Scientist: The target is a bacterial histidine kinase: MTPDVDRFYRTLACEAADAIIYADAEGRIGFWNKGAERVFGFSAAEAMGQPLDIIIPQNLRERHRLGYTGTVQSGKTRYGAGDLLAVPAQRKDGTRISVEFTILPFRDRTGRILGIAAILRDVTKRFEEMKALRRAAAARQAPQPDSRRAVVAPCEERAR

The starting design is an 81-residue minibinder: GDKVIQLFSGNYRFVLIQDDSGRIRIRIYNRGRYVREHSADELDPEVRRMIENLLADPDLYDEVADDIAFLIILEFLLNPN

The two are predicted to dock like this:
């Protein structure tokens, strides 16, 4: 038995294990699923209507607001590029986490951004493990004074 | 010689390089490939100062590295201004 389309979309968005959130053009939270409750520690009732700041570490909030505002106003983002970014976020209890995310801008007919949805996953454990491995590997090699010059361009004349 | 610190975000690697004159450059790699390089002078003075502090005291790494990587992403990757 296939559920109706509205029930399918609602169940998928609401019950996904990953966090799914939506914020309007001003950065106010307008959707907060069960995954977001687990990942960030705020209930939907607590998060709805609040600024995205509640999940941004306090020292990064101003910069994030400027970036969010700039994205909405310009209508441009690296949305859907396939590049994977891991950024710091903060839980209700103050715990620092790393989240990987994709964003989905919602647009009107002129292409203006009305708001941005995000799908986020807590990757704190894997990210810290990978970062520690990469840092340990880098520390075993002495810094090379000329390594930067060799990559000035992807031109092979400079790699000789 | 040069002071070098690496930051990571997903598939990105940011290499902070300070030469003997004190100039700081940020070299960006994605999936192991060179993307481009920026001067720290292109950054907000507060972000530049955070990088200077980390290069001067690498023991700060666990405290500030992820914040600096996020700020670099905001400045150079998500909005190209």
């Amino acid at each position: 038995m296939t559920p109706d389309v509205d029930r399918f979309y609602r169940t998928l968005a609401c019950e996904a294990a990953d966090a799914i959130i939506y914020a309007d053009a001003e950065g106010r939270i307008g959707f907060w699923n069960k995954g977001a409750e687990r990942v960030f520690g705020f209930s939907a009732a607590e998060a709805m209507g609040q600024p995205l700041d509640i999940i941004i570490p306090q020292n990064l909030r101003e910069r994030h607001r400027l970036g969010y505002t700039g994205t909405v106003q310009s209508g441009k983002t690296r949305y859907g590029a396939g590049d994977l970014l891991a950024v710091p976020a903060q839980r209700k209890d103050g715990t620092r986490i790393s989240v990987e995310f994709t964003i989905l801008p919602f647009r009107d007919r002129t292409g203006r951004i009305l708001g941005i949805a995000a799908i986020l996953r807590d990757v704190t454990k894997r990210f810290e493990e990978m970062k520690a491995l990469r840092r340990a590997a880098a520390a075993r090699q002495a810094p090379q004074p000329d390594s930067r010059r060799a990559v000035v361009a992807p031109c092979e004349e400079r790699a000789r | 010689g040069d002071k070098v610190i690496q930051l990571f975000s997903g598939n990105y690697r940011f290499v902070l390089i300070q030469d003997d004159s004190g100039r700081i450059r940020i070299r960006i790699y994605n999936r192991g490939r060179y993307v481009r390089e920026h001067s720290a002078d292109e950054l907000d003075p507060e972000v530049r100062r955070m990088i200077e502090n980390l290069l001067a005291d690498p023991d700060l790494y666990d405290e500030v590295a992820d914040d600096i990587a996020f700020l670099i992403i905001l400045e150079f990757l998500l909005n190209p201004n």

Where do they meet?

Colleague: The binder's second helix lies against target Leu60, Arg63 and His64 and the strand from Leu85 to Pro88. Its first strand and the following loop hydrogen-bond to the target backbone, while its acidic residues pair with target Arg63, Arg96, Lys131 and Arg135. All structures and binding outcomes here are computed predictions, not measurements.

Scientist: The first mutant changes binder arginine 27 to serine and proline 58 to glutamine. Arg27 hydrogen-bonds to the backbone of target Arg148, close to its like charge; Pro58 has no lasting contact. What does this do to binding?

Colleague: Predicted binding is about unchanged, so the start remains the current lead. Neither new residue holds a target contact, which suggests that the link to Arg148 is dispensable.

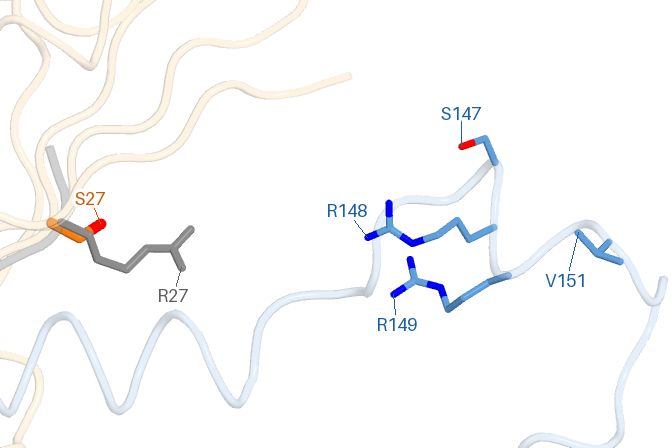
Binder arginine 27 to serine near target Arg148, with the old side chain gray, the new one orange and target residues blue. Throughout, dashed lines are the polar contacts of just the one model drawn; a bond that most other predictions lack is treated as absent in the text.

Scientist: Take phenylalanine 8 to aspartate, phenylalanine 70 to isoleucine and leucine 78 to glutamine. Phe8 rests on target Arg134, Phe70 on Leu60, His64, Val87 and Pro88, and Leu78 grazes Thr77, Arg78 and Leu85. How does this mutant compare?

Colleague: It is predicted to bind far more weakly, and it cannot be reliably placed on the target. Lost hydrophobic packing is a plausible cause, but no single edit can be blamed.

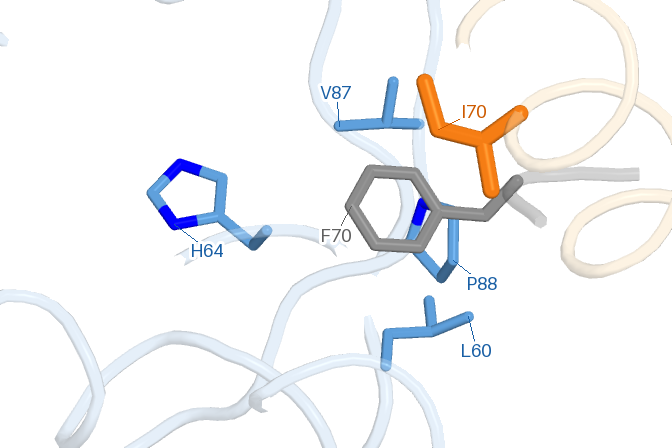
Binder phenylalanine 70 to isoleucine, with target Leu60, His64, Val87 and Pro88.

Scientist: Binder Tyr12 hydrogen-bonds to target Asp83 and lies against it and Leu85. Is tyrosine 12 to arginine an improvement?

Colleague: No, the prediction is roughly equal. Arg12 forms a salt bridge with Asp83 and still touches Leu85, so it probably does both of tyrosine's jobs. The current lead keeps tyrosine.

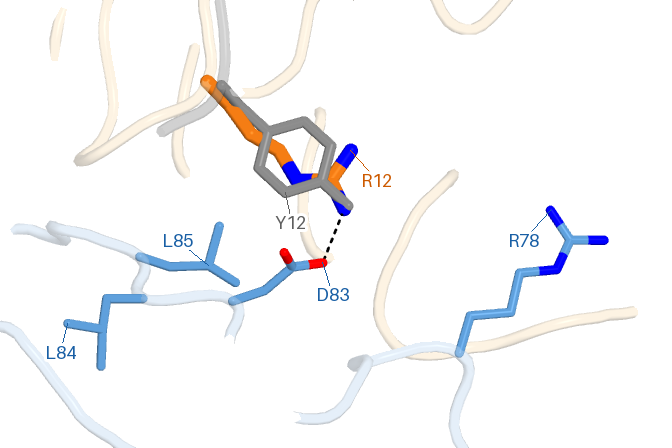
Binder tyrosine 12 to arginine, with target Asp83 and Leu85.

Scientist: What follows from isoleucine 17 to tryptophan, valine 47 to isoleucine and aspartate 67 to glycine? Ile17 touches target Arg148, and Val47 brushes Arg63. Asp67 hydrogen-bonds to target Asn59, touches Leu60 and pairs with Arg96.

Colleague: Predicted binding weakens. The binder shifts, Trp17 has no stable partner, and Ile47 settles against Arg63. Gly67 loses the hydrogen bond and salt bridge, a likely cost, though that edit is not isolated.

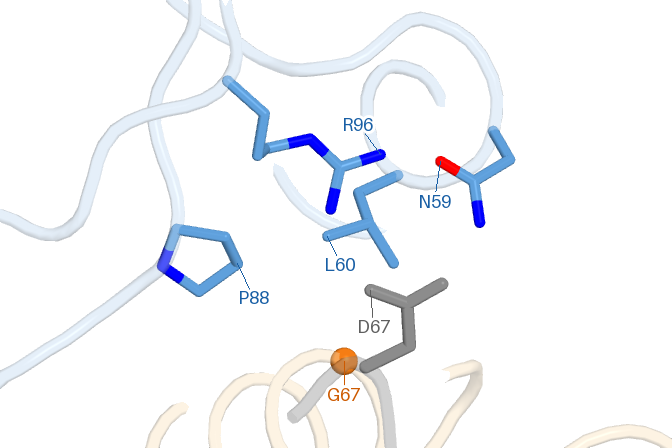
Binder aspartate 67 to glycine, with target Asn59, Leu60 and Arg96.

Scientist: Binder Ser9 hydrogen-bonds to the backbone of target Ala86. How does serine 9 to asparagine compare with the current lead?

Colleague: It binds far more weakly in the predictions. Asn9 still bonds to Ala86, but the binder moves and its Asn11 loses a backbone bond to target Leu84. The larger side chain seems to pry the backbones apart.

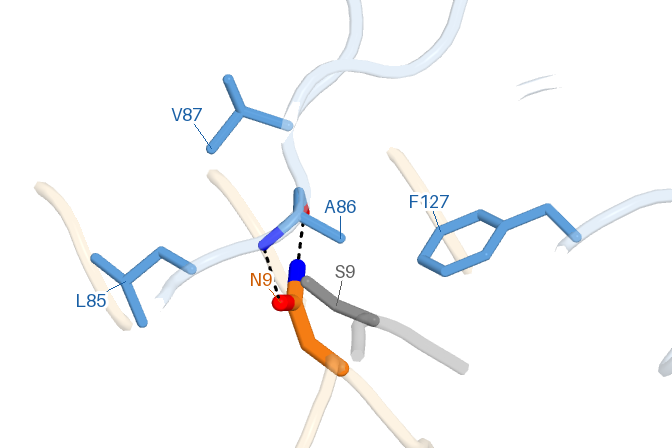
Binder serine 9 to asparagine, with target Leu85, Ala86 and Val87.

Scientist: Does valine 4 to isoleucine with phenylalanine 70 to tryptophan improve things? Val4 has no regular partner, while Phe70 sits among target Leu60, His64, Val87 and Pro88.

Colleague: No, it is a predicted step backward. Trp70 keeps those neighbors and reaches target Phe101, but the binder shifts and its Tyr61 leaves target Arg135. The bigger ring may fit only by displacing the helix.

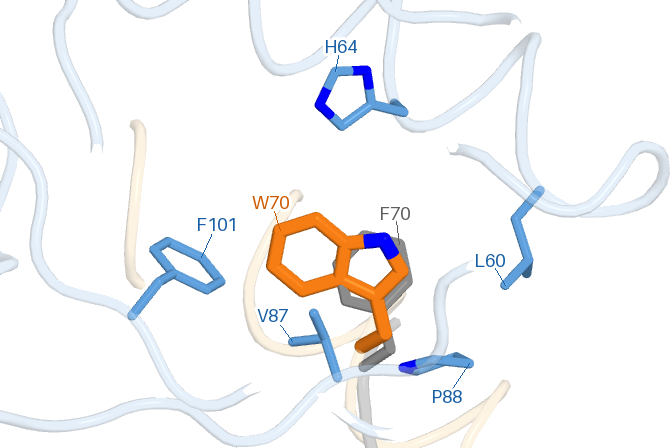
Binder phenylalanine 70 to tryptophan, with target Leu60, His64, Val87, Pro88 and Phe101.

Scientist: Binder Pro80, in the loop after the second helix, makes no consistent contact. What is the effect of proline 80 to alanine?

Colleague: Predicted binding strengthens, and this mutant becomes the current lead. Ala80 lies against target Lys76 and Thr77, while binder Leu78 and Asn79 gain backbone hydrogen bonds with target Arg78. Removing proline's ring probably frees the tail to follow the target loop.

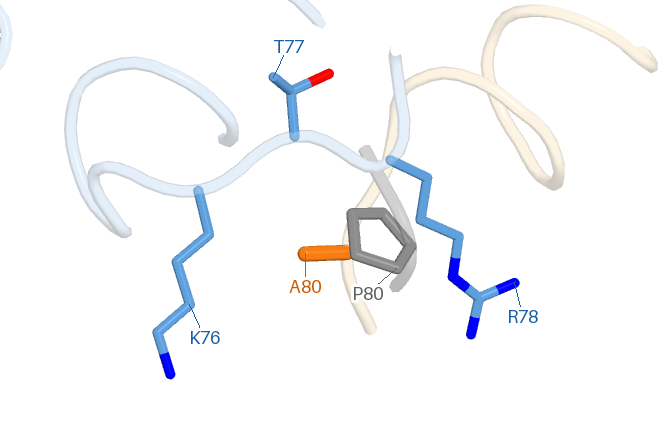
Binder proline 80 to alanine near target Lys76, Thr77 and Arg78, with the old binder laid onto the new pose.

Scientist: How does serine 9 to leucine with asparagine 11 to aspartate compare? Ser9 bonds to target Ala86, and Asn11 touches target Leu84 and pairs with its backbone.

Colleague: Modelled binding is much weaker. Leu9 touches target Ala86, Val87 and Phe127, but the binder moves and both hydrogen bonds disappear. Bulk at position 9 again looks unwelcome, and Asp11 may also be repelled by target Asp83.

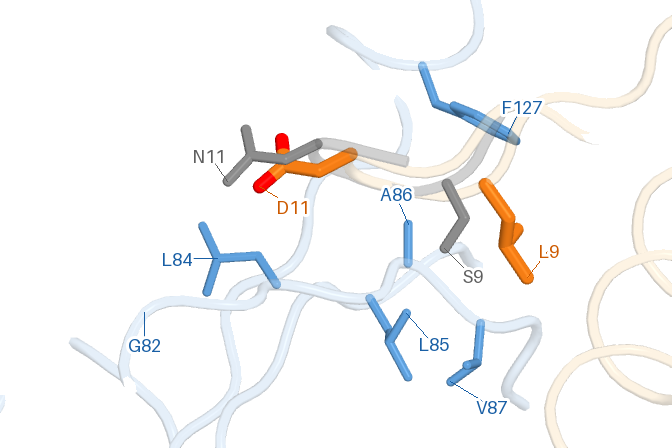
Binder serine 9 to leucine and asparagine 11 to aspartate, with target Leu84, Ala86, Val87 and Phe127.

Scientist: In the second helix, take aspartate 66 to tyrosine, leucine 71 to phenylalanine and isoleucine 73 to valine. Asp66 touches target Phe127 and pairs with Lys131, but sits near negative Glu128. Leu71 contacts target Leu60 and Arg63, and Ile73 contacts Leu85. Is this an improvement?

Colleague: Yes, a predicted improvement, and all three edits enter the current lead. The binder shifts, with Tyr66 spreading over target Ala86, Val87, Pro88, Ser98 and Phe127 and hydrogen-bonding to Ser98 and the Val87 backbone. Binder Asp62 gains a salt bridge with target Arg134. Phe71 and Val73 keep their predecessors' partners, so Tyr66 is the likeliest contributor, though it is not tested alone.

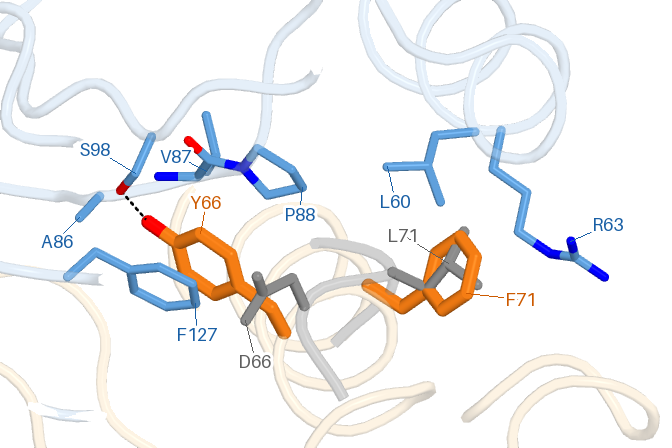
Binder aspartate 66 to tyrosine and leucine 71 to phenylalanine, with target Leu60, Arg63, Val87, Ser98 and Phe127.

Scientist: Binder Val73 rests on target Leu85. What does reverting valine 73 to isoleucine do?

Colleague: Computed binding stays about the same, and valine is retained. Isoleucine also contacts Leu85, so either branched hydrophobic side chain appears sufficient.

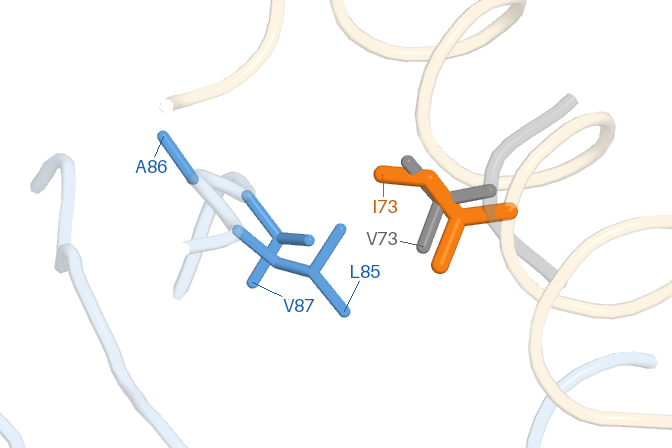
Binder valine 73 to isoleucine, with target Leu85, Ala86 and Val87.

Scientist: How does tyrosine 66 to aspartate with alanine 80 to proline compare? Tyr66 covers the target patch around Val87, Ser98 and Phe127, and Ala80 touches target Lys76 and Thr77.

Colleague: It is expected to bind far more weakly. The binder shifts, and Pro80 touches target Ser74 and Lys76. Asp66 regains target Lys131 but again sits near Glu128. That salt bridge apparently cannot replace the ring's packing and hydrogen bonds, though proline may share the blame.

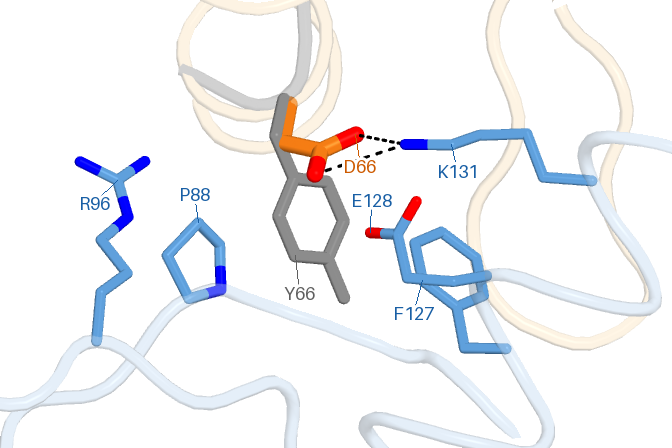
Binder tyrosine 66 to aspartate near target Phe127, Glu128 and Lys131, with the old binder laid onto the new pose.

Scientist: Is tyrosine 12 to leucine with leucine 78 to tryptophan an advance? Tyr12 engages target Asp83 and Leu85. Leu78 lies against target Tyr79 and Leu85 and makes backbone bonds with Thr77 and Arg78.

Colleague: No, it is a large predicted setback. Leu12 loses Asp83 and only skims Leu85, while Trp78 makes glancing contacts, including target Thr71 and Phe101. Leucine lacks a polar side chain for Asp83, and tryptophan may be too large for its place; either could matter.

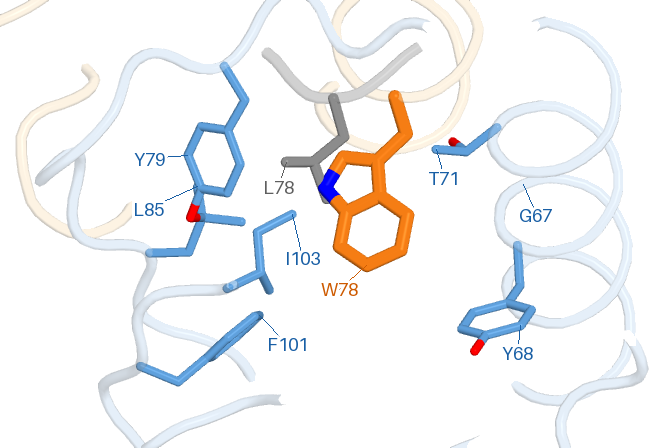
Binder leucine 78 to tryptophan, with target Thr71, Tyr79, Leu85 and Phe101.

Scientist: What happens with serine 9 to leucine, phenylalanine 76 to glutamate and alanine 80 to methionine? Ser9 bonds to target Ala86, Phe76 just reaches Arg78, and Ala80 touches Lys76 and Thr77.

Colleague: Predicted binding becomes far weaker, with no dependable bound arrangement to inspect. This fits the other replacements of Ser9, but the accompanying edits could also contribute.

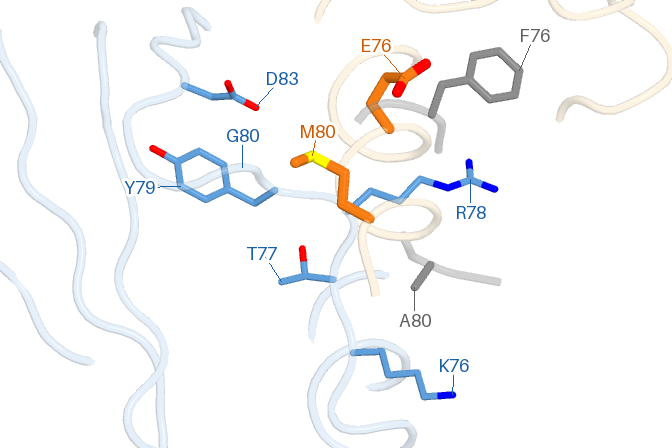
Binder alanine 80 to methionine and phenylalanine 76 to glutamate near target Lys76, Thr77 and Arg78, with the mutant laid onto the earlier design's pose.

Scientist: How does phenylalanine 76 to glutamine alone compare, given that this helix residue only brushes target Arg78?

Colleague: It binds far more weakly in the model. Gln76 makes a backbone hydrogen bond with Arg78 and touches target Tyr79, yet binder Leu77 loses its backbone bond to Tyr79, and binder Tyr66 its bond to target Ser98. Phe76's direct contacts don't explain so large a drop; its ring may support the binder's own shape.

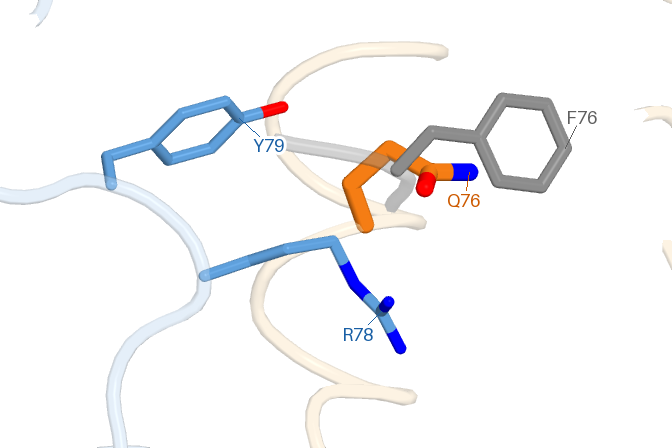
Binder phenylalanine 76 to glutamine, with target Arg78 and Tyr79.

Scientist: Does valine 47 to leucine with aspartate 67 to tyrosine improve on the current lead? Val47, in the first helix, leans on target Arg63, and Asp67 engages target Asn59, Leu60 and Arg96.

Colleague: No, the prediction is far worse, and the binder's placement is uncertain. Tyrosine cannot form the Arg96 salt bridge, a plausible cause, although both mutants lacking Asp67 also enlarge residue 47.

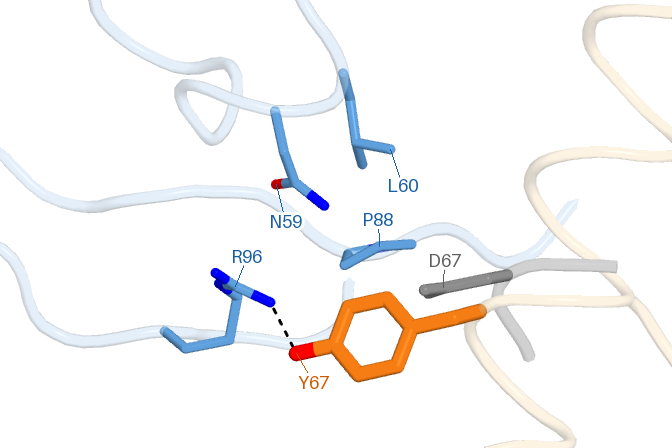
Binder aspartate 67 to tyrosine, with target Asn59, Leu60 and Arg96.

Scientist: What comes of phenylalanine 71 to leucine with leucine 77 to isoleucine? Phe71 contacts target Leu60 and Arg63, and Leu77 pairs with the backbone of target Tyr79.

Colleague: Predicted binding grows stronger, and both edits join the current lead. Leu71 keeps the same partners. Ile77 makes backbone bonds with target Thr77, Arg78 and Tyr79, while binder Leu78 gives up its bond to Arg78. Binder Asn30 and Arg31 also engage target Asp83. The helix end may sit better against the loop, but the two edits' effects cannot be separated.

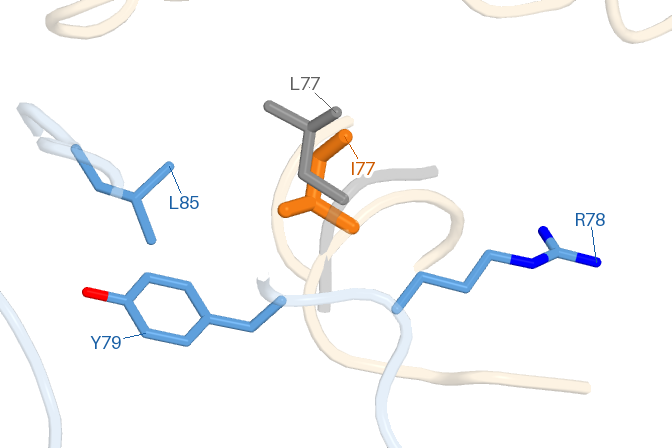
Binder leucine 77 to isoleucine, with target Arg78, Tyr79 and Leu85.

Scientist: Take valine 47 to alanine, tyrosine 66 to aspartate and alanine 80 to proline. Val47 touches target Arg63, Tyr66 the patch around Val87 and Ser98, and Ala80 both Lys76 and Thr77. How does this mutant compare?

Colleague: It is predicted to bind much more weakly. Ala47 hardly reaches Arg63, and Pro80 keeps only Lys76. Asp66 touches target Phe127 and pairs with Lys131, but sits near Glu128 and loses the strand contacts. The same reversions at 66 and 80 were costly before, so they probably account for much of this.

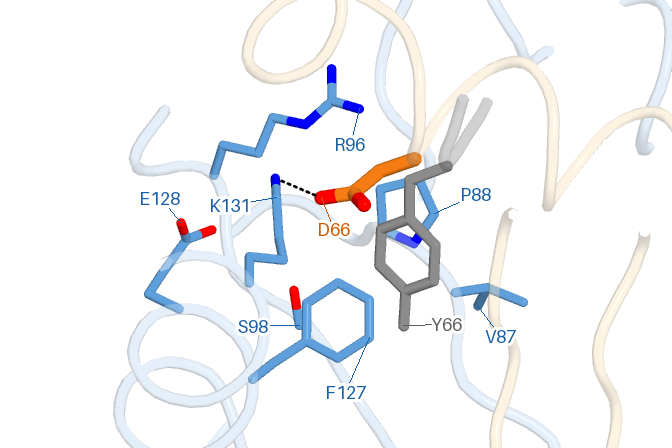
Binder tyrosine 66 to aspartate, with target Val87, Ser98, Phe127, Glu128 and Lys131.

Scientist: Which design is best overall?

Colleague: The one carrying aspartate 66 to tyrosine, isoleucine 73 to valine, leucine 77 to isoleucine and proline 80 to alanine. It is predicted to bind far better than the start, with a confidently modelled interface. Its sequence is: GDKVIQLFSGNYRFVLIQDDSGRIRIRIYNRGRYVREHSADELDPEVRRMIENLLADPDLYDEVAYDIAFLIVLEFILNAN

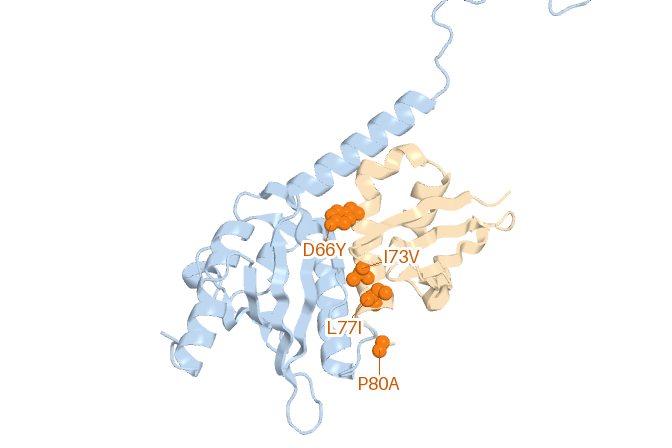
The whole final complex, with the target pale blue, the binder pale orange and side chains that differ from the start as orange spheres.

Scientist: What does this target want from a binder?

Colleague: The predictions favor a largely hydrophobic helix face with polar anchors. On the binder, that means Tyr66 packing and hydrogen-bonding around target Val87 and Ser98, acidic Asp67 facing target Arg96, and Phe70 between target Leu60 and Pro88. Leucine suits binder positions 71 and 78, and valine or isoleucine serves at 73.

They also favor close backbone pairing on either side: a small serine at binder position 9 with Asn11 along target Leu84 to Ala86, and Ile77 with Ala80 along target Lys76 to Tyr79. Binder position 12 takes tyrosine or arginine, which reach both target Asp83 and Leu85, and Phe76 is worth keeping despite its light contact.

The clearest predicted liabilities are a larger residue at 9 and a polar one at 76. Combined edits also argue against aspartate at 66 with proline at 80, losing Asp67, and tryptophan at 70 or 78.